Designing a minibinder for a Desulfurobacterium HPt domain

A lone tryptophan, its broad ring set close to a histidine and a lysine, is the landmark of this site. The target is an HPt domain-containing protein from Desulfurobacterium, and the sequence may cover just one domain of it.

Target: MFDYSMDRLDKDRIKKAALDYLLSMEFDRDTAEMIANTGVENLKENIEELIQTLNGGDFQKAADVAHTIKGILWNMGLQEEGSLFKKVQLALLDGAPEDILKGSLVKALNSISK

Starting minibinder, 75 residues: SVVERILELLRPLLRNPDYTREEVFQTIRQVFRIIKQGKARGELEEEEVEDLELLAIRVLFYALDQLDDQEEEEQ

Predicted starting complex, target first:
Amino acid sequence: MFDYSMDRLDKDRIKKAALDYLLSMEFDRDTAEMIANTGVENLKENIEELIQTLNGGDFQKAADVAHTIKGILWNMGLQEEGSLFKKVQLALLDGAPEDILKGSLVKALNSISK
Amino acid sequence: SVVERILELLRPLLRNPDYTREEVFQTIRQVFRIIKQGKARGELEEEEVEDLELLAIRVLFYALDQLDDQEEEEQ
């Protein structure tokens, strides 16, 4: 059984990183804030779905969700964090043992946690 | 119309990814500039502004995901 409290998600740090990235891509501040806010909300929804699909045993769907999380993070300039979720996706697709999967998931979630 | 102009700019990003990341960012910046101008000039209702902003963000993430997926397939 996998457990993750949304209170652990470091929304402020993620939003700040995304804002800095988007400003470096020459978006004005209002636009960058809007994109960052939407990206954080998309991230939250997909983390909730990842946990649900993992606990439901739908590992193919969980892999799809992990891929989506990776994409959201990369699109917000959080490349190291996104790469950790790519490893979660690959572990799920490869049918990795539960201890390997849990280790990969904990590491990826810790990278975006308070 | 302002809406039609925005949709024409977004349409290529929804097709096969024959664009670069720089072109995606340039296009999305242009779309937001047009939305802001249309809002300031009274050419867009508040609901239209909100819908177009959300659409532009969705298209941005979609296009970037397409480029990321393309790069992964080539590895």

Every structure and binding outcome here is computed, and nothing has been measured. The binder's second helix lies against the target's Y21, M25 and T31 and the loop from E26 to D28. Its third helix runs from the target's M34 and I35 toward H67, K70, W74 and N75. Each round mutates the parent, meaning the best binder so far.

1. Q: What do I28V, E53T and L64I do together? A: The variant is expected to be a weaker binder than the parent. Positions 28, 53 and 64 still touch the target's F27, M34 and N75, respectively, so the contacts do not explain the decline. The parent stays.

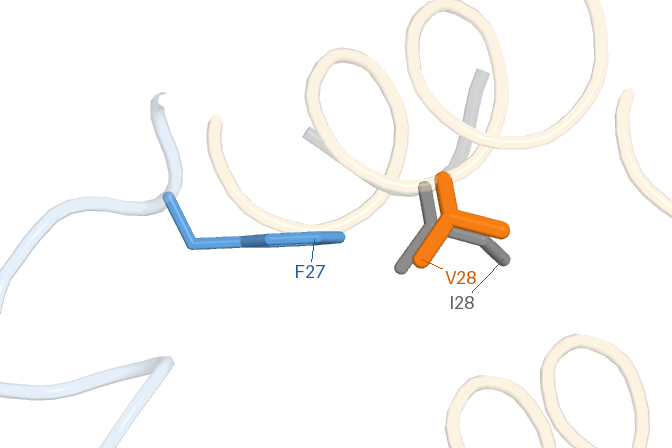
I28V beside the target's F27, with the old side chain gray, the new one orange and target residues blue. Each close-up shows one of several predicted models, with close polar atoms joined by dashes; some don't hold up in repeat predictions, and the text doesn't count them.

2. Q: What happens with F61T, in the third helix? A: We expect a far weaker binder and discard it. The phenylalanine lies against the target's I35, G39 and N75, whereas threonine only hydrogen-bonds to N75. A salt bridge forms between binder D65 and target K70, but the binder's I57 and L60 lose hydrophobic contacts. A small polar group probably cannot fill the space that glycine leaves for a ring.

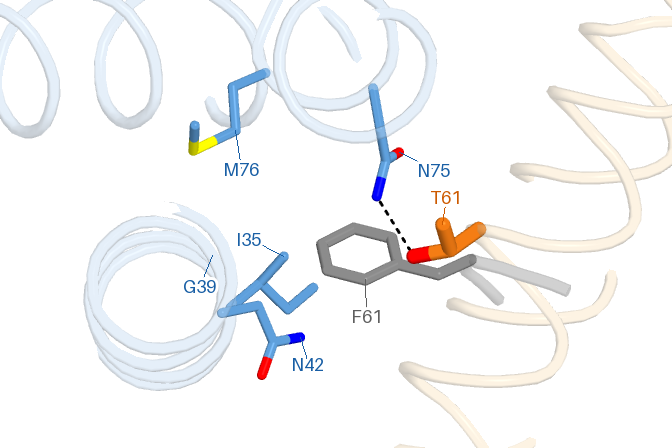
F61T with the target's I35, G39, N42, N75 and M76.

3. Q: How does the combination F25I, R29L and F61Q fare? A: It is expected to be a much weaker binder and is dropped. No reliable bound arrangement emerges. The mutations remove both rings and the arginine that reaches the target's M25 backbone, so we cannot single out a cause.

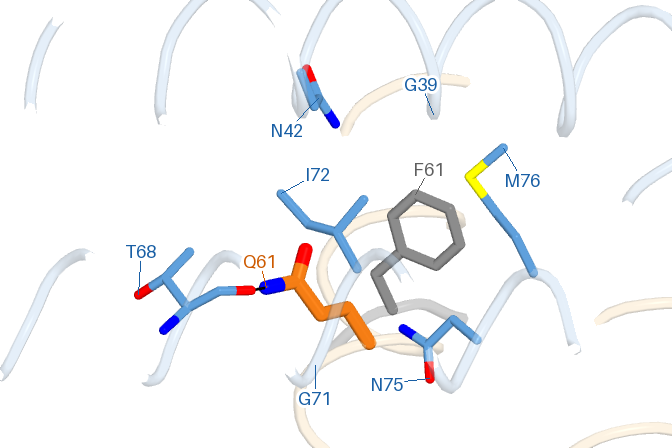
F61Q among the target's G39, N42, I72, N75 and M76.

4. Q: What follows from F25Y, L64K and E72A? A: A far weaker binder is expected, so the parent stands. Binder Y25 hydrogen-bonds to the target's Y21, and binder K64 to the backbone of target W74. Alanine at 72, however, gives up the salt bridge to target K70. New hydrogen bonds do not guarantee a gain, perhaps because polar groups must shed water to form them.

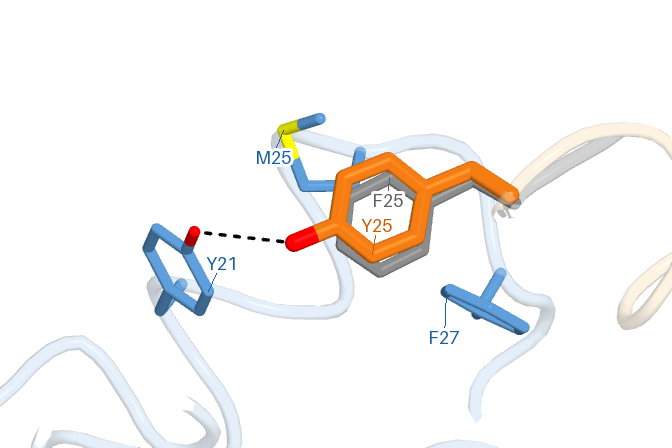
F25Y with the target's Y21, M25 and F27.

5. Q: And F25L with R29Q and D69F? A: This design is expected to be a much weaker binder and is set aside. Leucine at 25 loses the target's Y21, glutamine at 29 loses target E26, and phenylalanine at 69 merely rests against target H67, where aspartate makes a hydrogen bond. Any of these could contribute.

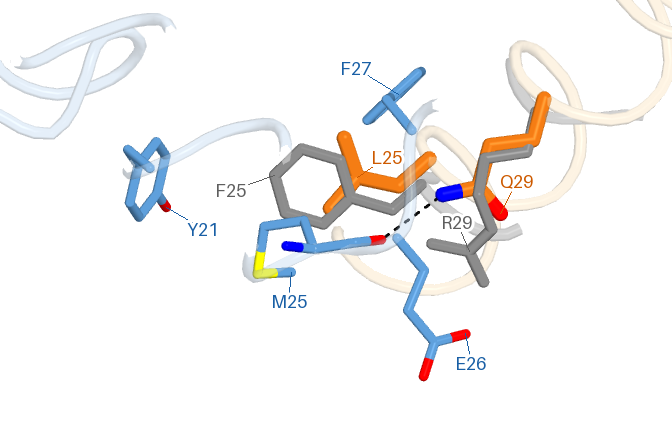
R29Q and F25L with the target's Y21, M25, E26 and F27.

6. Q: What does reversing a charge with K36E do? A: It gives what is expected to be a weaker binder, and lysine stays. This second-helix lysine forms a salt bridge with the target's D28, while glutamate finds no lasting partner. With target D30 also nearby, the patch probably prefers a positive charge.

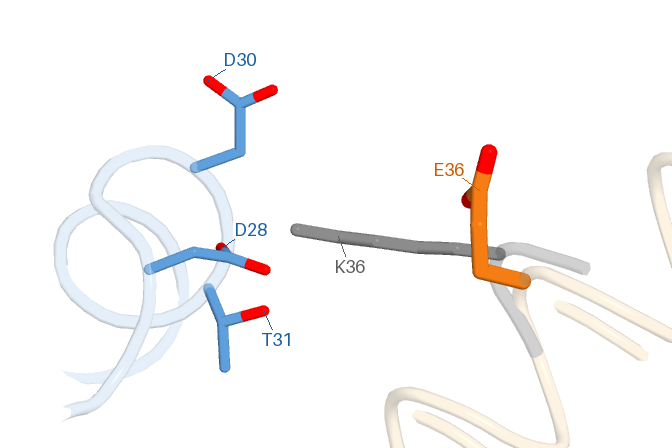
K36E near the target's D28, D30 and T31.

7. Q: What about D65N, E72Q and Q75E, toward the binder's C-terminus? A: Together they are expected to make a weaker binder, and none is kept. Glutamine at 72 trades the salt bridge with target K70 for contact with target W74 and a hydrogen bond to target K86. Position 65 still only grazes the target, and position 75 loses its faint touch on K86. The lost charge pair is a plausible but untested cause.

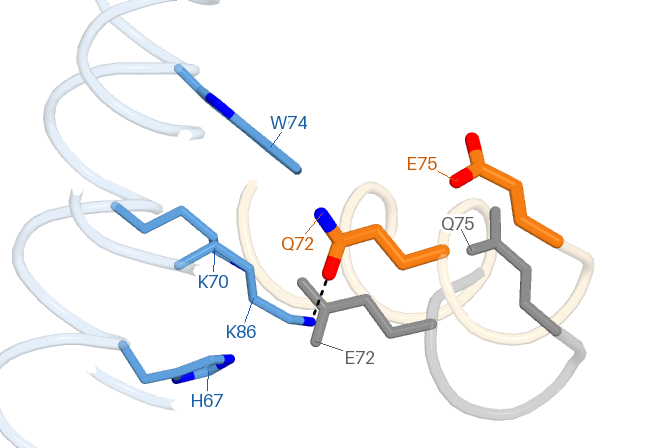
E72Q and Q75E with the target's H67, K70, W74 and K86.

8. Q: How does the charge reversal E71R, in the third helix, turn out? A: The variant is expected to be about as strong a binder as the parent, which we retain. Neither side chain holds a contact with the target, which probably explains why charge matters less here than at 36.

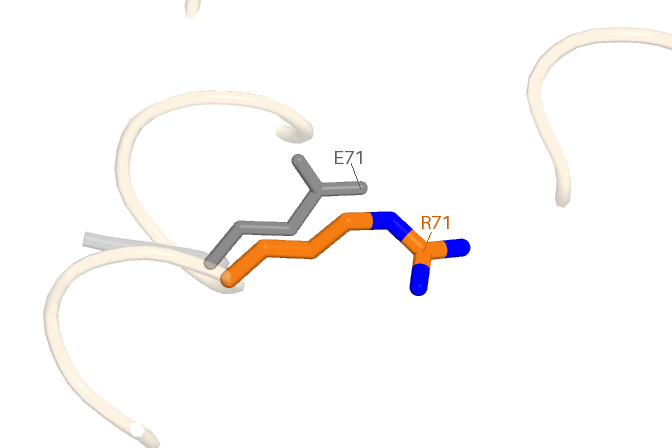
E71R, with no target residue close enough to be drawn.

9. Q: What does R29Q do by itself? A: We expect a weaker binder and keep arginine. Glutamine preserves the hydrogen bond to the target's M25 backbone and the contact with F27, but no longer reaches E26. Arginine's length and charge probably suit this acidic loop. The drop is smaller than in round 5, suggesting that F25L, D69F or both added to the loss there.

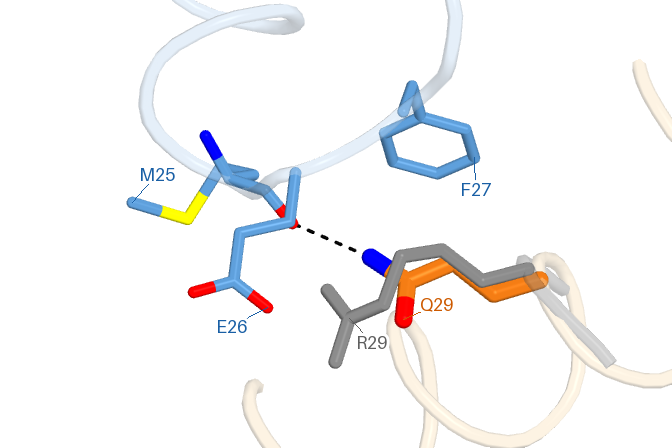
R29Q with the target's M25, E26 and F27.

10. Q: What comes of F32L, in the second helix? A: A much weaker binder is expected, and phenylalanine remains. The ring sits against the target's T31, and with leucine the complex has no dependable modelled placement. Hydrophobic character alone seems insufficient, so the ring's size or flat shape may matter.

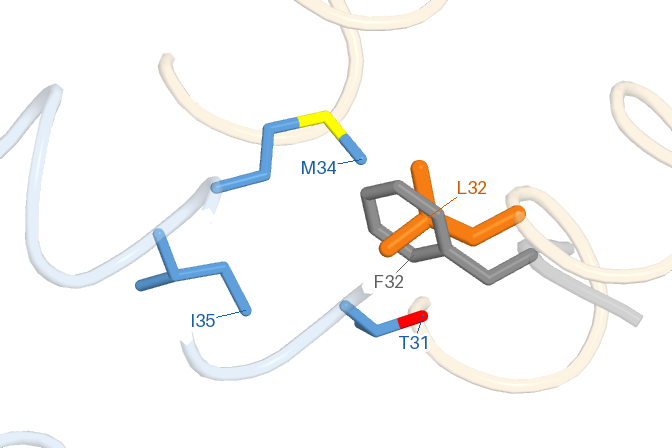
F32L with the target's T31, M34 and I35.

11. Q: What if I57F puts a ring into the third helix? A: The result is expected to be a far weaker binder and is rejected. Isoleucine fits against the target's M34, I35 and T38. Phenylalanine leaves M34 and reaches target G39, while binder F61 loses both I35 and G39, and binder D69 loses its bond to target H67. The new ring appears to crowd out its neighbour.

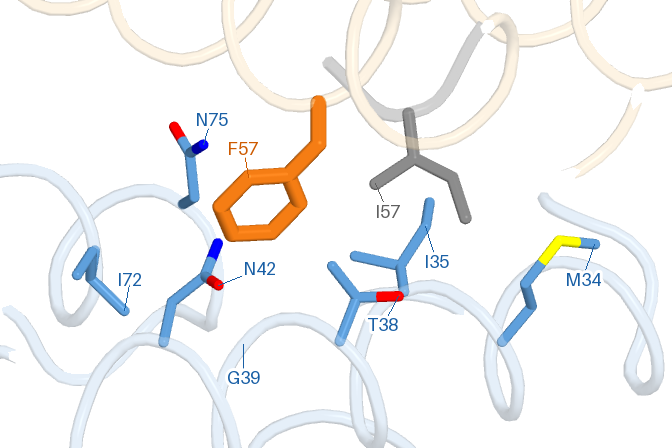
I57F with the target's M34, I35, T38, G39 and N75.

12. Q: How does a larger ring, F61W, perform? A: It is expected to make a weaker binder, so F61 stays. Tryptophan keeps the target's I35, G39 and N75 and adds I72 and M76. Yet binder I57 slips off target I35, and binder D68 off target W74. Given the larger loss with threonine, this spot seems to favor a ring, with phenylalanine the better size.

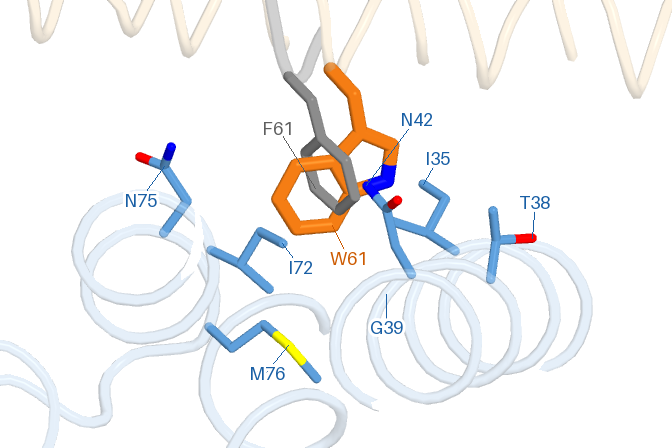
F61W with the target's I35, G39, I72, N75 and M76.

13. Q: Where do F25M, F32Y and L64V lead? A: We expect a much weaker binder and leave the parent unchanged. No trustworthy complex is found. The original side chains meet the target around F27, T31 and N75, respectively, and we cannot tell which change matters most.

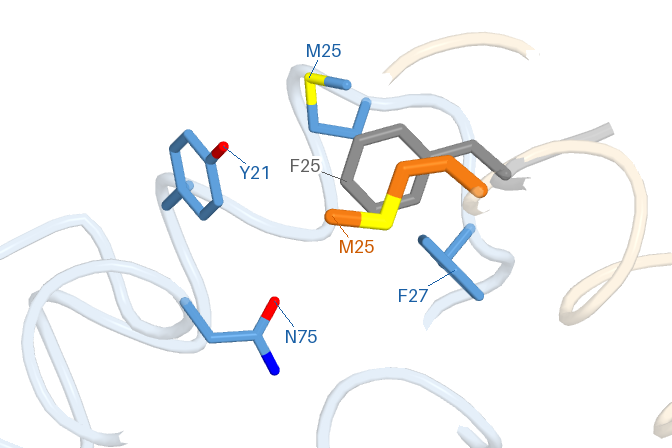
F25M with the target's Y21, M25, F27 and N75.

14. Q: What is the effect of I28A, in the second helix? A: The variant is expected to be a stronger binder and becomes the parent. Alanine still touches the target's F27. Binder F32 gains target F27 and I35, and binder K36 adds a salt bridge to target D30, although binder L60 leaves I35. Less bulk may let the helix settle more snugly. Valine in round 1 was a smaller trim and came with other mutations, so it does not test this idea.

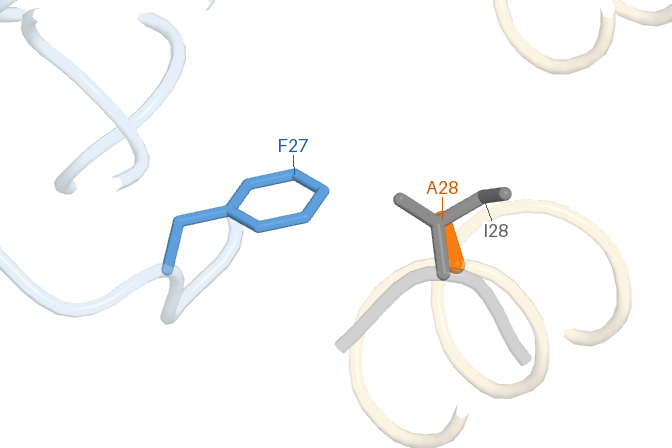
I28A beside the target's F27.

15. Q: What does L67A do to this new parent? A: A weaker binder is expected, so leucine is retained. Neither residue keeps a contact with the target. Elsewhere, binder E72 stops resting against target K86, while binder R21 gains a hydrogen bond to target Y21 and binder L60 regains target I35. These shifts give no clear explanation, though leucine may support the binder's own fold.

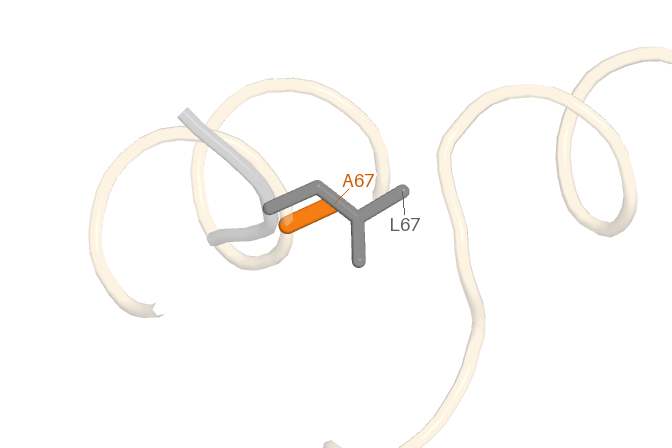
L67A, with no target residue near enough to be shown.

16. Q: What do V3K, L54P and D65N bring? A: The combination is expected to be a stronger binder, and all three are carried forward. Position 3, in the first helix, and position 54, in the third, have no lasting target contact before or after. Position 65 hydrogen-bonds to target N75 as either aspartate or asparagine, and binder F32 loses target F27. The contacts do not account for the gain, and D65N also appeared in the setback of round 7, so no single mutation earns the credit.

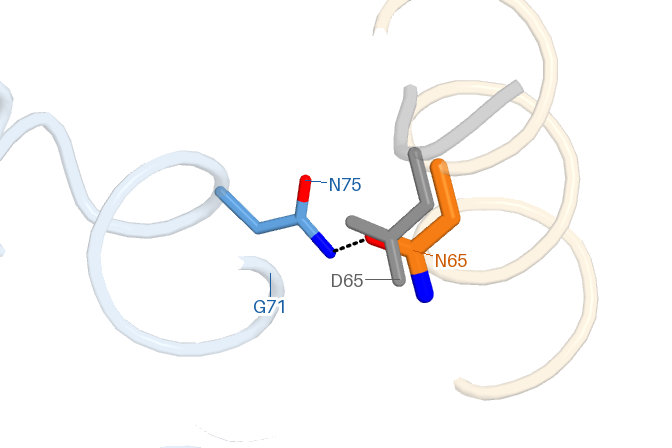
D65N with the target's G71 and N75.

The best design overall comes from round 16 and carries V3K, I28A, L54P and D65N. It is expected to be a far stronger binder than the starting design, and its interface is modelled with confidence.

Final sequence: SVKERILELLRPLLRNPDYTREEVFQTARQVFRIIKQGKARGELEEEEVEDLEPLAIRVLFYALNQLDDQEEEEQ

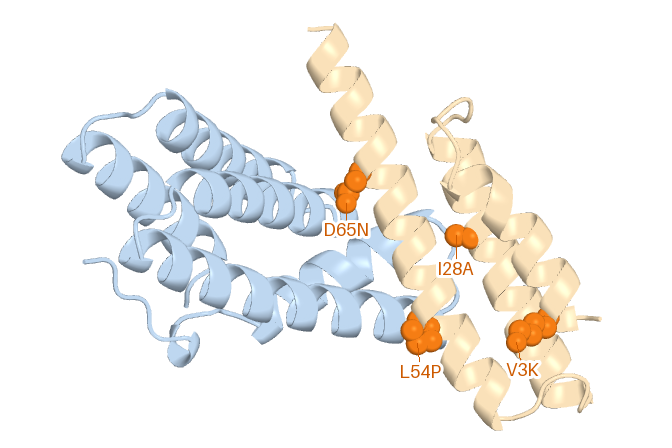
The final complex, with the target pale blue, the binder pale orange and the side chains that differ from the start as orange spheres.

So what does this target want? The predictions favor a closely fitted hydrophobic centre: binder F32 against target T31, M34 and I35, binder I57 against target M34, I35 and T38, and binder F61 over target I35, G39 and N75. Beside the target's F27, they favor a small alanine at 28. Along the acidic stretch from target E26 to D30, they favor long, positive side chains, the binder's R29 and K36.

The best design also keeps F25 against target Y21, M25 and F27, L64 and N65 at target N75, and acidic D69 and E72 facing target H67, K70 and K86. These positions were changed only in combinations, so their individual preferences are less certain.

The predictions argue against shrinking the rings at 32 and 61, adding bulk at 57 or 61, removing the positive charge at 29 or 36, and trimming L67. Above all, they discourage gaining a new contact by displacing a well-seated neighbour.